# Reading a nanobody interface on a Hoeflea DUF3253 protein

The starting design was a 114-residue nanobody (VHH) with no well-defined way of sitting on its target, a DUF3253 domain-containing protein from an unclassified Hoeflea. All structures and effects here were computed by comparing predicted complexes, and none was measured.

Target sequence, possibly one domain of the protein: MLRTVILELLAARAPGKSISPSEAARTLAGSDERQWSRLMKPLRAVAVEMAKAGELEMRRKNKVVDASSFRGVYRLALPASAPPVPVPADR

Starting nanobody: QVQLVESGGGLVQAGGSLRLSCAASGSRLRLYYVGWYRQAPGKQRELVAAINAFGDITYADSVKGRFTLSRDNAKNTVYLQMNSLKPEDTAVYYCNVQILEDYWGQGTQVTVSS

Numbering runs sequentially along each chain and follows no antibody scheme. Mutations are always in the binder, and each mutant was built on and compared with the best design so far, the incumbent.

## Aromatic and aliphatic side chains in the loops

The first mutant was Y33N, in CDR1. With the starting pose unsettled, Y33 had no dependable target contacts. Bearing this substitution, the binder was predicted to bind less strongly, and it still lacked a clear pose. Asparagine keeps some hydrogen-bonding ability but gives up the broad ring, so the loss of packing surface was one possible cause.

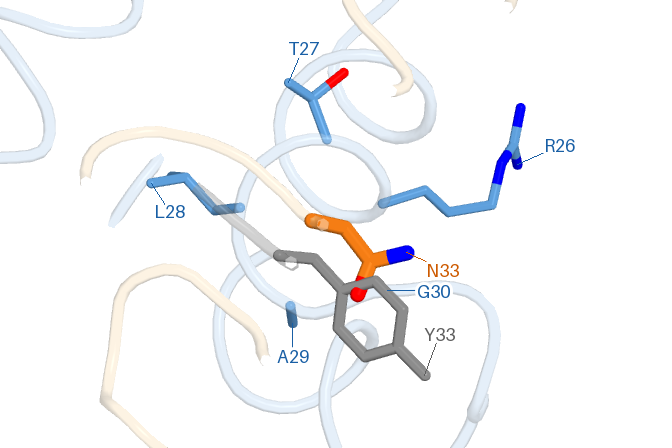
Y33N near target residues R26 to G30, with the old side chain in gray, the new one in orange and the target's residues in blue. Each close-up shows one of several predicted models, with close polar atoms joined by dashes; a bond that most other predictions lack is treated as absent in the text.

Y32L/Y33S replaced both adjacent CDR1 tyrosines, neither of which had an assignable partner. This mutant underperformed the incumbent in predicted binding. Its placement remained uncertain too. Removing the rings may have left the loop with less to lay against the target, though the two effects could not be separated.

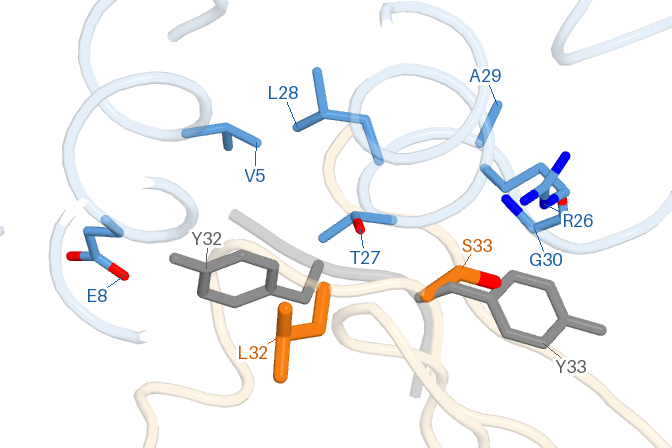
Y32L/Y33S with target residues V5, E8 and R26 to G30.

S27K/L100D put a positive charge in CDR1 and a negative one in CDR3, at positions with no established contacts. With these swapped in, the nanobody ended up a weaker binder in the model. No reliable pose emerged. Aspartate is costly to bury where a leucine might pack, but the lysine could also have contributed.

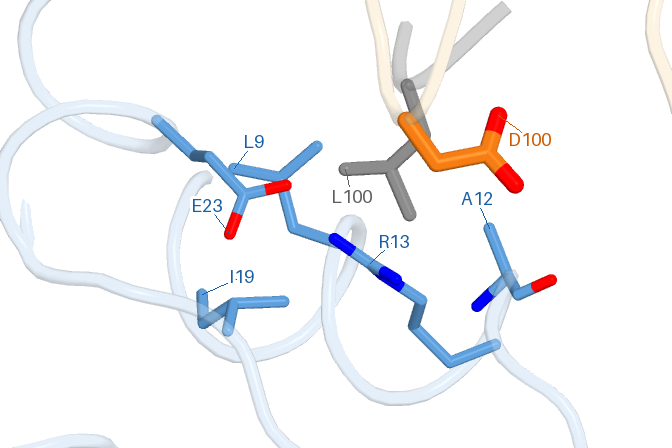
L100D with target residues L9, A12, R13, I19 and E23.

Y32V/F54I exchanged aromatics in CDR1 and CDR2, both without known partners, for branched aliphatic residues. Compared with the incumbent, the pair was predicted to reduce affinity. The binder again failed to settle. Both replacements were hydrophobic, which suggested that size or shape also mattered at one or both sites.

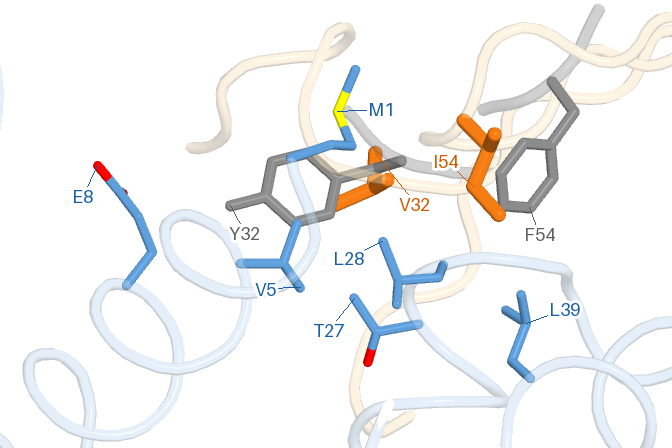
Y32V/F54I with target residues M1, V5, E8, T27, L28 and L39.

F54S changed the CDR2 phenylalanine alone, its contacts still undefined. With serine there, the binder was expected to hold the target less tightly. There was no trustworthy interface to inspect, but this result and the previous one were both consistent with a use for a large nonpolar ring at 54.

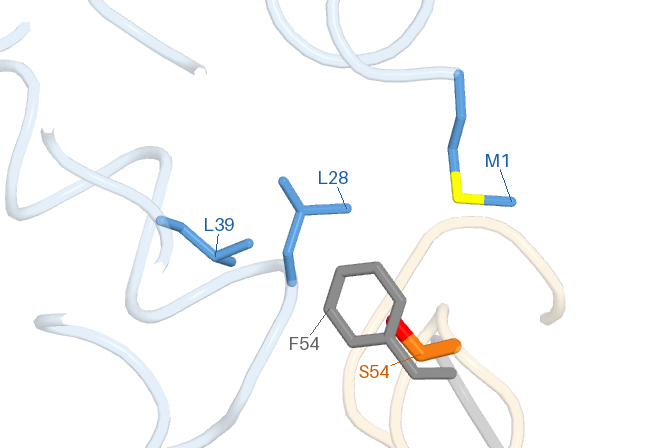
F54S with target residues M1, L28 and L39.

## The CDR1 surface

R28S/R30Y removed both CDR1 arginines, for which no partners could be identified. The mutant roughly matched the incumbent in predicted binding, and it was not carried forward. Its pose was also unresolved, so the tie said little about what either arginine might do in a well-seated binder.

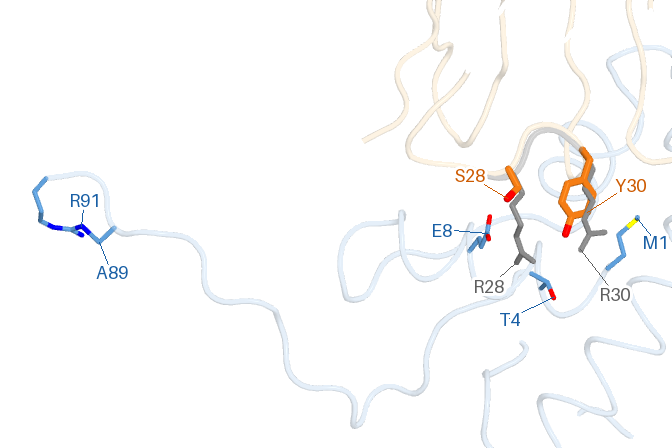
R28S/R30Y with target residues M1, T4, E8, A89 and R91.

R28T/Y33D shortened one arginine and put an acid in place of a tyrosine, again without firm contacts to start from. Swapping these in gave a weaker predicted binder. Its position on the target was unreliable. Earlier losses made position 33 the natural suspect, although the threonine was not tested separately.

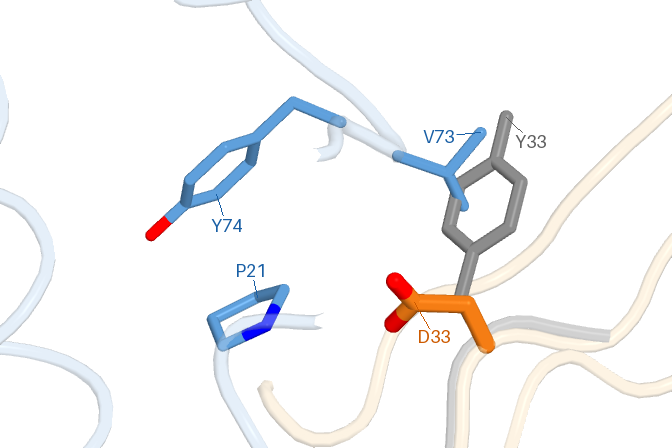
Y33D with target residues P21, V73 and Y74, with the old binder laid onto the new pose.

S27R/Y33M added a positive charge and tried a flexible, nonpolar side chain at 33. Neither original residue had a defined partner. Relative to the incumbent, the combination was predicted to lower affinity. No clear pose appeared. Methionine may have been a poor stand-in for a flat ring, or the arginine may have been unwelcome.

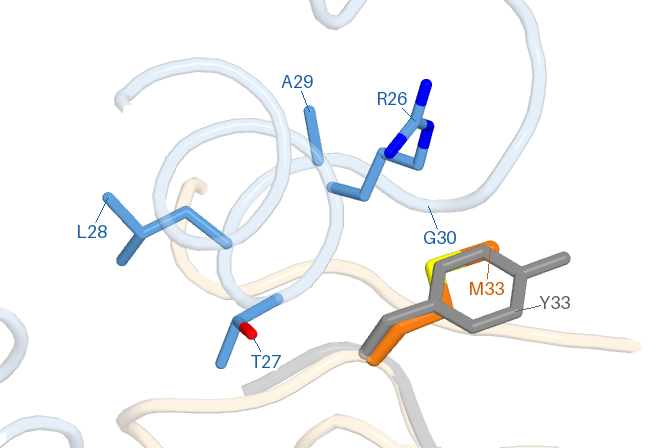
Y33M with target residues R26 to G30.

## The CDR2 loop

A53P/F54S altered neighboring CDR2 residues whose contacts were still unknown. Bearing both, the binder was modelled as binding less strongly. It remained without a settled pose. Proline restricts the backbone and removes an amide hydrogen, but F54S had been unfavorable alone, so the proline's own effect was unclear.

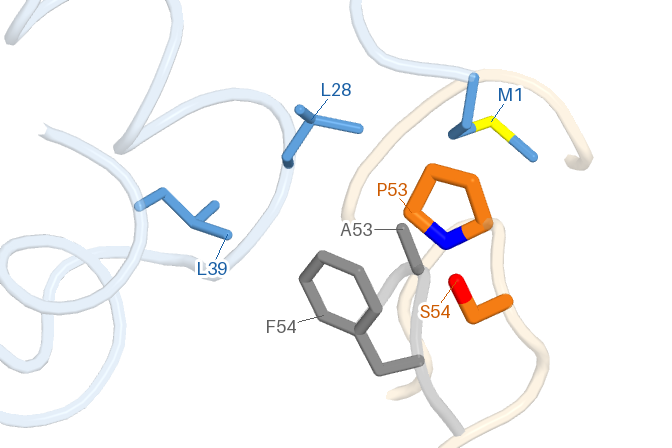
A53P/F54S with target residues M1, L28 and L39.

N52R lengthened a short polar CDR2 side chain that had no assignable contacts. This mutant outperformed the incumbent in predicted binding and took its place.

The complex now had a defined pose. Binder R52 hydrogen-bonded to the backbone of target A29 and packed against target A29 and Q35. Arginine combines a long aliphatic stem with a hydrogen-bond-donating tip, and that reach probably helped anchor CDR2. Around it, CDR1 and CDR3 also met the target's helices, with backbone hydrogen bonds running to target T27 and L28.

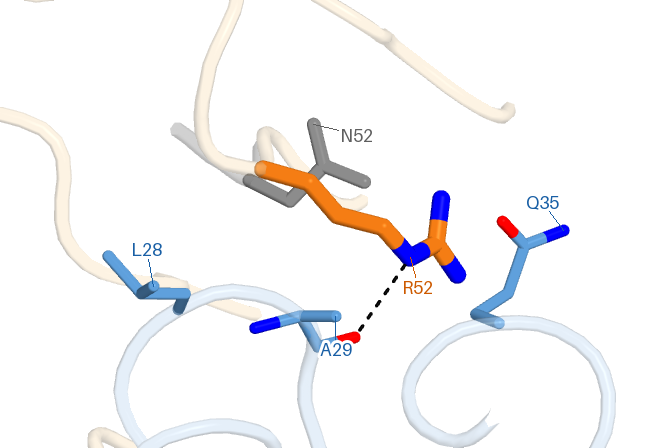
N52R with target residues L28, A29 and Q35.

## The loops against the target's helices

S27G/R30K was built on the N52R design. Binder S27 had no consistent target contact, while R30 formed a salt bridge with target E8. With the pair swapped in, the nanobody ended up a far weaker binder in the prediction.

The defined pose was gone. Lysine kept the charge but not arginine's forked hydrogen-bonding group, and glycine could have loosened CDR1. Neither explanation was isolated. The earlier tie for R28S/R30Y suggested that any benefit from R30 depended on the binder already being seated.

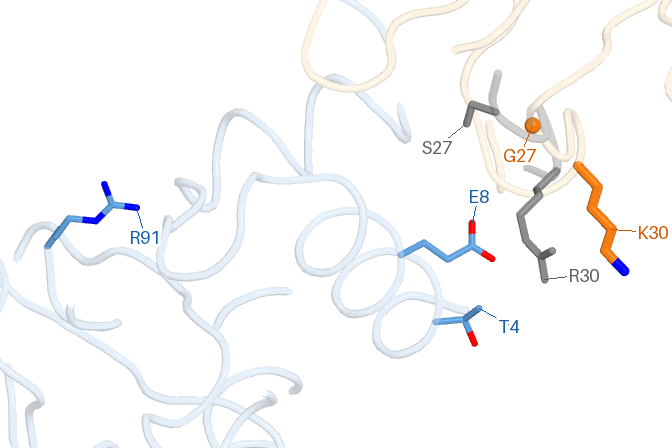
S27G/R30K with target residues T4, E8 and R91.

Y33N/I99L changed CDR1 and CDR3 together. Binder Y33 made backbone-to-backbone hydrogen bonds with target T27 and L28 and lay against A29 and G30, while binder I99 packed against target T27. Compared with the incumbent, the pair was predicted to reduce affinity sharply.

The mutant had no dependable pose. Asparagine could in principle make the same backbone bonds, so the ring may have supported them by covering the small target residues A29 and G30. That fitted the earlier loss with Y33N alone, without clearing I99L.

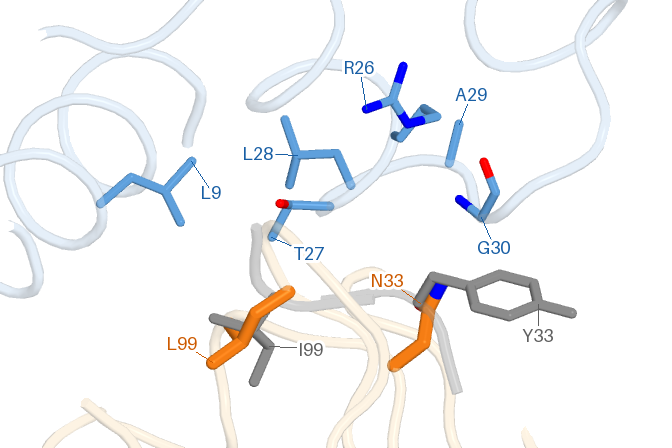
Y33N/I99L with target residues L9 and R26 to G30.

Y33I/R52S replaced side chains that converged on target A29. Y33 also covered target G30, and R52 supplied the hydrogen bond to A29's backbone and the packing against target Q35. Bearing these substitutions, the binder was predicted to bind much less strongly.

It no longer held a clear position. Serine, like the original asparagine, was probably too short to do arginine's job, and isoleucine lacked tyrosine's flat face. Either or both could have unseated this patch.

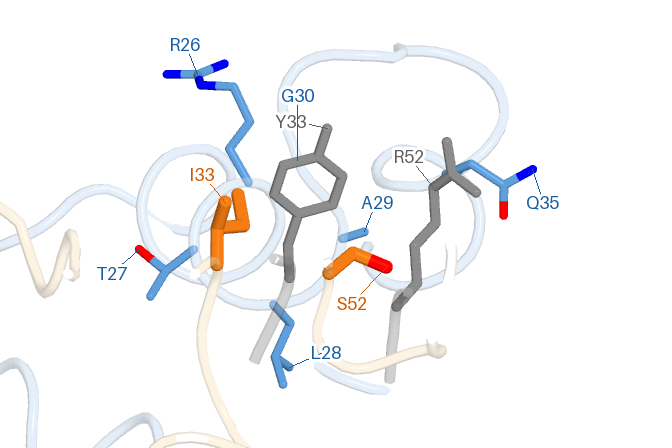
Y33I/R52S with target residues R26 to G30 and Q35.

A53Y/L100A enlarged one side chain and trimmed another. Binder A53 packed against target L28, and their backbones were hydrogen-bonded. Binder L100 rested on target L9 and I19, with its backbone bonded to target T27. The mutant fell far short of the incumbent in predicted binding.

No reliable pose survived. Tyrosine may have crowded the close backbone approach at 53, while alanine at 100 would have left a hydrophobic patch poorly covered. The latter reading also fitted the loss with S27K/L100D, though position 100 was never changed alone.

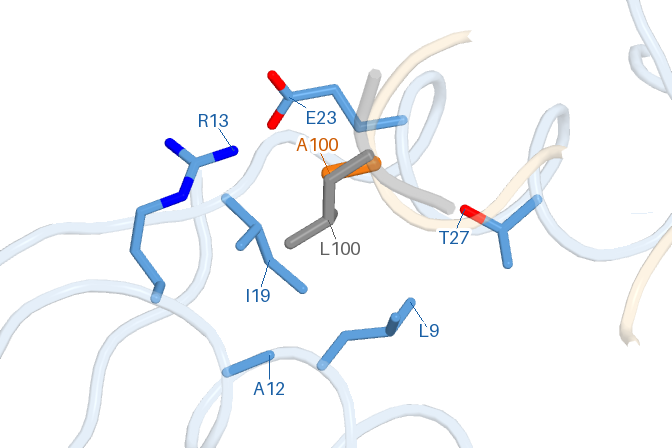
L100A with target residues L9, A12, R13, I19, E23 and T27, with the variant laid onto the earlier design's pose.

R28M/Y32L returned to CDR1. Binder R28 only grazed target D90, whereas Y32 packed against target V5, T27 and L28 and hydrogen-bonded to E8. Swapping these in left a much weaker predicted binder.

Its placement became uncertain. Y32L seemed the likelier cause, since leucine offered neither the ring nor a hydroxyl for the target's glutamate. Every mutant replacing Y32 had fared worse, but each carried a second mutation.

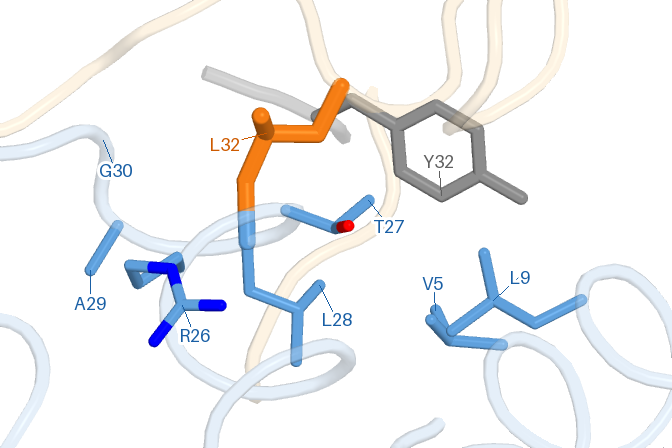
Y32L with target residues V5, L9 and R26 to G30.

## The CDR3 loop

Q98L/D102E made one CDR3 position nonpolar and lengthened an acid. Binder Q98 packed against target G30 and S31, hydrogen-bonded to the backbone of S31, and bonded to target T27 through its own backbone. Binder D102 had no persistent contact. Relative to the incumbent, the pair was predicted to enhance affinity, and it became the new incumbent.

L98 packed against target R26 and G30 without the glutamine's hydrogen bonds, and E102 just brushed target S31. Elsewhere, binder L29 gained packing on target A12, while binder I99 lost its packing on T27. Leucine against the aliphatic stem of R26 may have been worth more than polar bonds that competed with water, but neither mutation was tested alone.

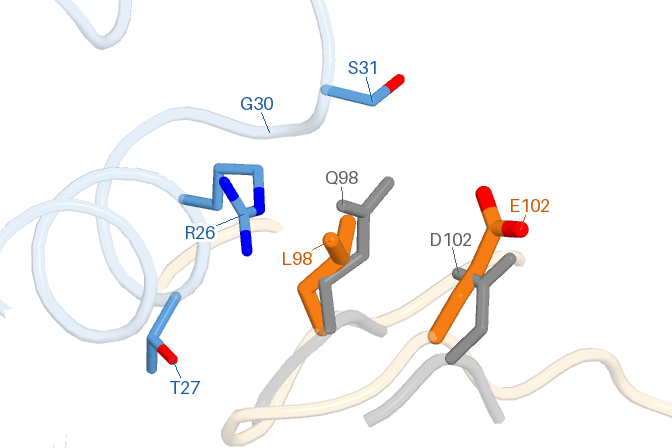
Q98L/D102E with target residues R26, T27, G30 and S31.

D56S/I99Y removed a CDR2 charge and introduced a CDR3 aromatic. Binder D56 made only glancing contact with target Q35, as did I99 with target L9 and T27. Bearing these substitutions, the binder was predicted to bind more strongly, and both were kept.

Y99 hydrogen-bonded to target E8 and packed against E8 and L9, while S56 remained marginal beside Q35. Binder Y32 gained packing on target E8, and binder L29 lost its contact with target A12. Tyrosine plausibly filled an underused position with both a ring and a hydrogen-bond donor, although the lost charge at 56 could have helped too.

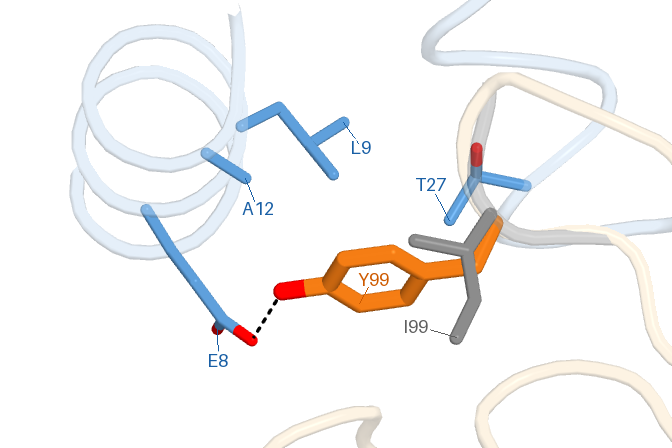
I99Y with target residues E8, L9, A12 and T27.

## The interface as a whole

The best design overall carried N52R/D56S/Q98L/I99Y/D102E. It was predicted to bind far better than the start, with moderate confidence in the modelled interface.

Final sequence: QVQLVESGGGLVQAGGSLRLSCAASGSRLRLYYVGWYRQAPGKQRELVAAIRAFGSITYADSVKGRFTLSRDNAKNTVYLQMNSLKPEDTAVYYCNVLYLEEYWGQGTQVTVSS

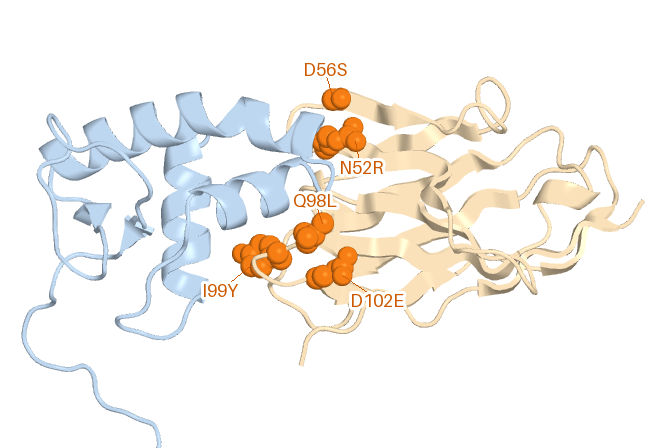
The whole final complex, with the target in pale blue, the binder in pale orange and the side chains that differ from the start as orange spheres.

The predictions favored a binder that gripped the target's R26 to G30 stretch, where a helix runs into a loop. Binder Y33 and L100 used their backbones to hydrogen-bond to target T27, and A53 did the same with L28. Around that core, the preferred side chains were a long donor, arginine, at 52 for the backbone of target A29, a flat ring at 33 over A29 and G30, and probably a small residue at 53.

On the target's first helix, the predictions favored tyrosines at binder 32 and 99, each combining packing with a hydrogen bond to E8. Nonpolar residues completed the interface: binder F54 against target L2 and L39, L98 against R26 and G30, and L100 against L9 and I19.

The clearest things to avoid, by these predictions, were small polar residues at 33 or 54 and a short side chain at 52. Paired mutations also argued, less directly, against removing the ring at 32, putting proline or a bulky residue at 53, shrinking or charging 100, and disturbing CDR1 at 27 and 30 together once the binder was seated.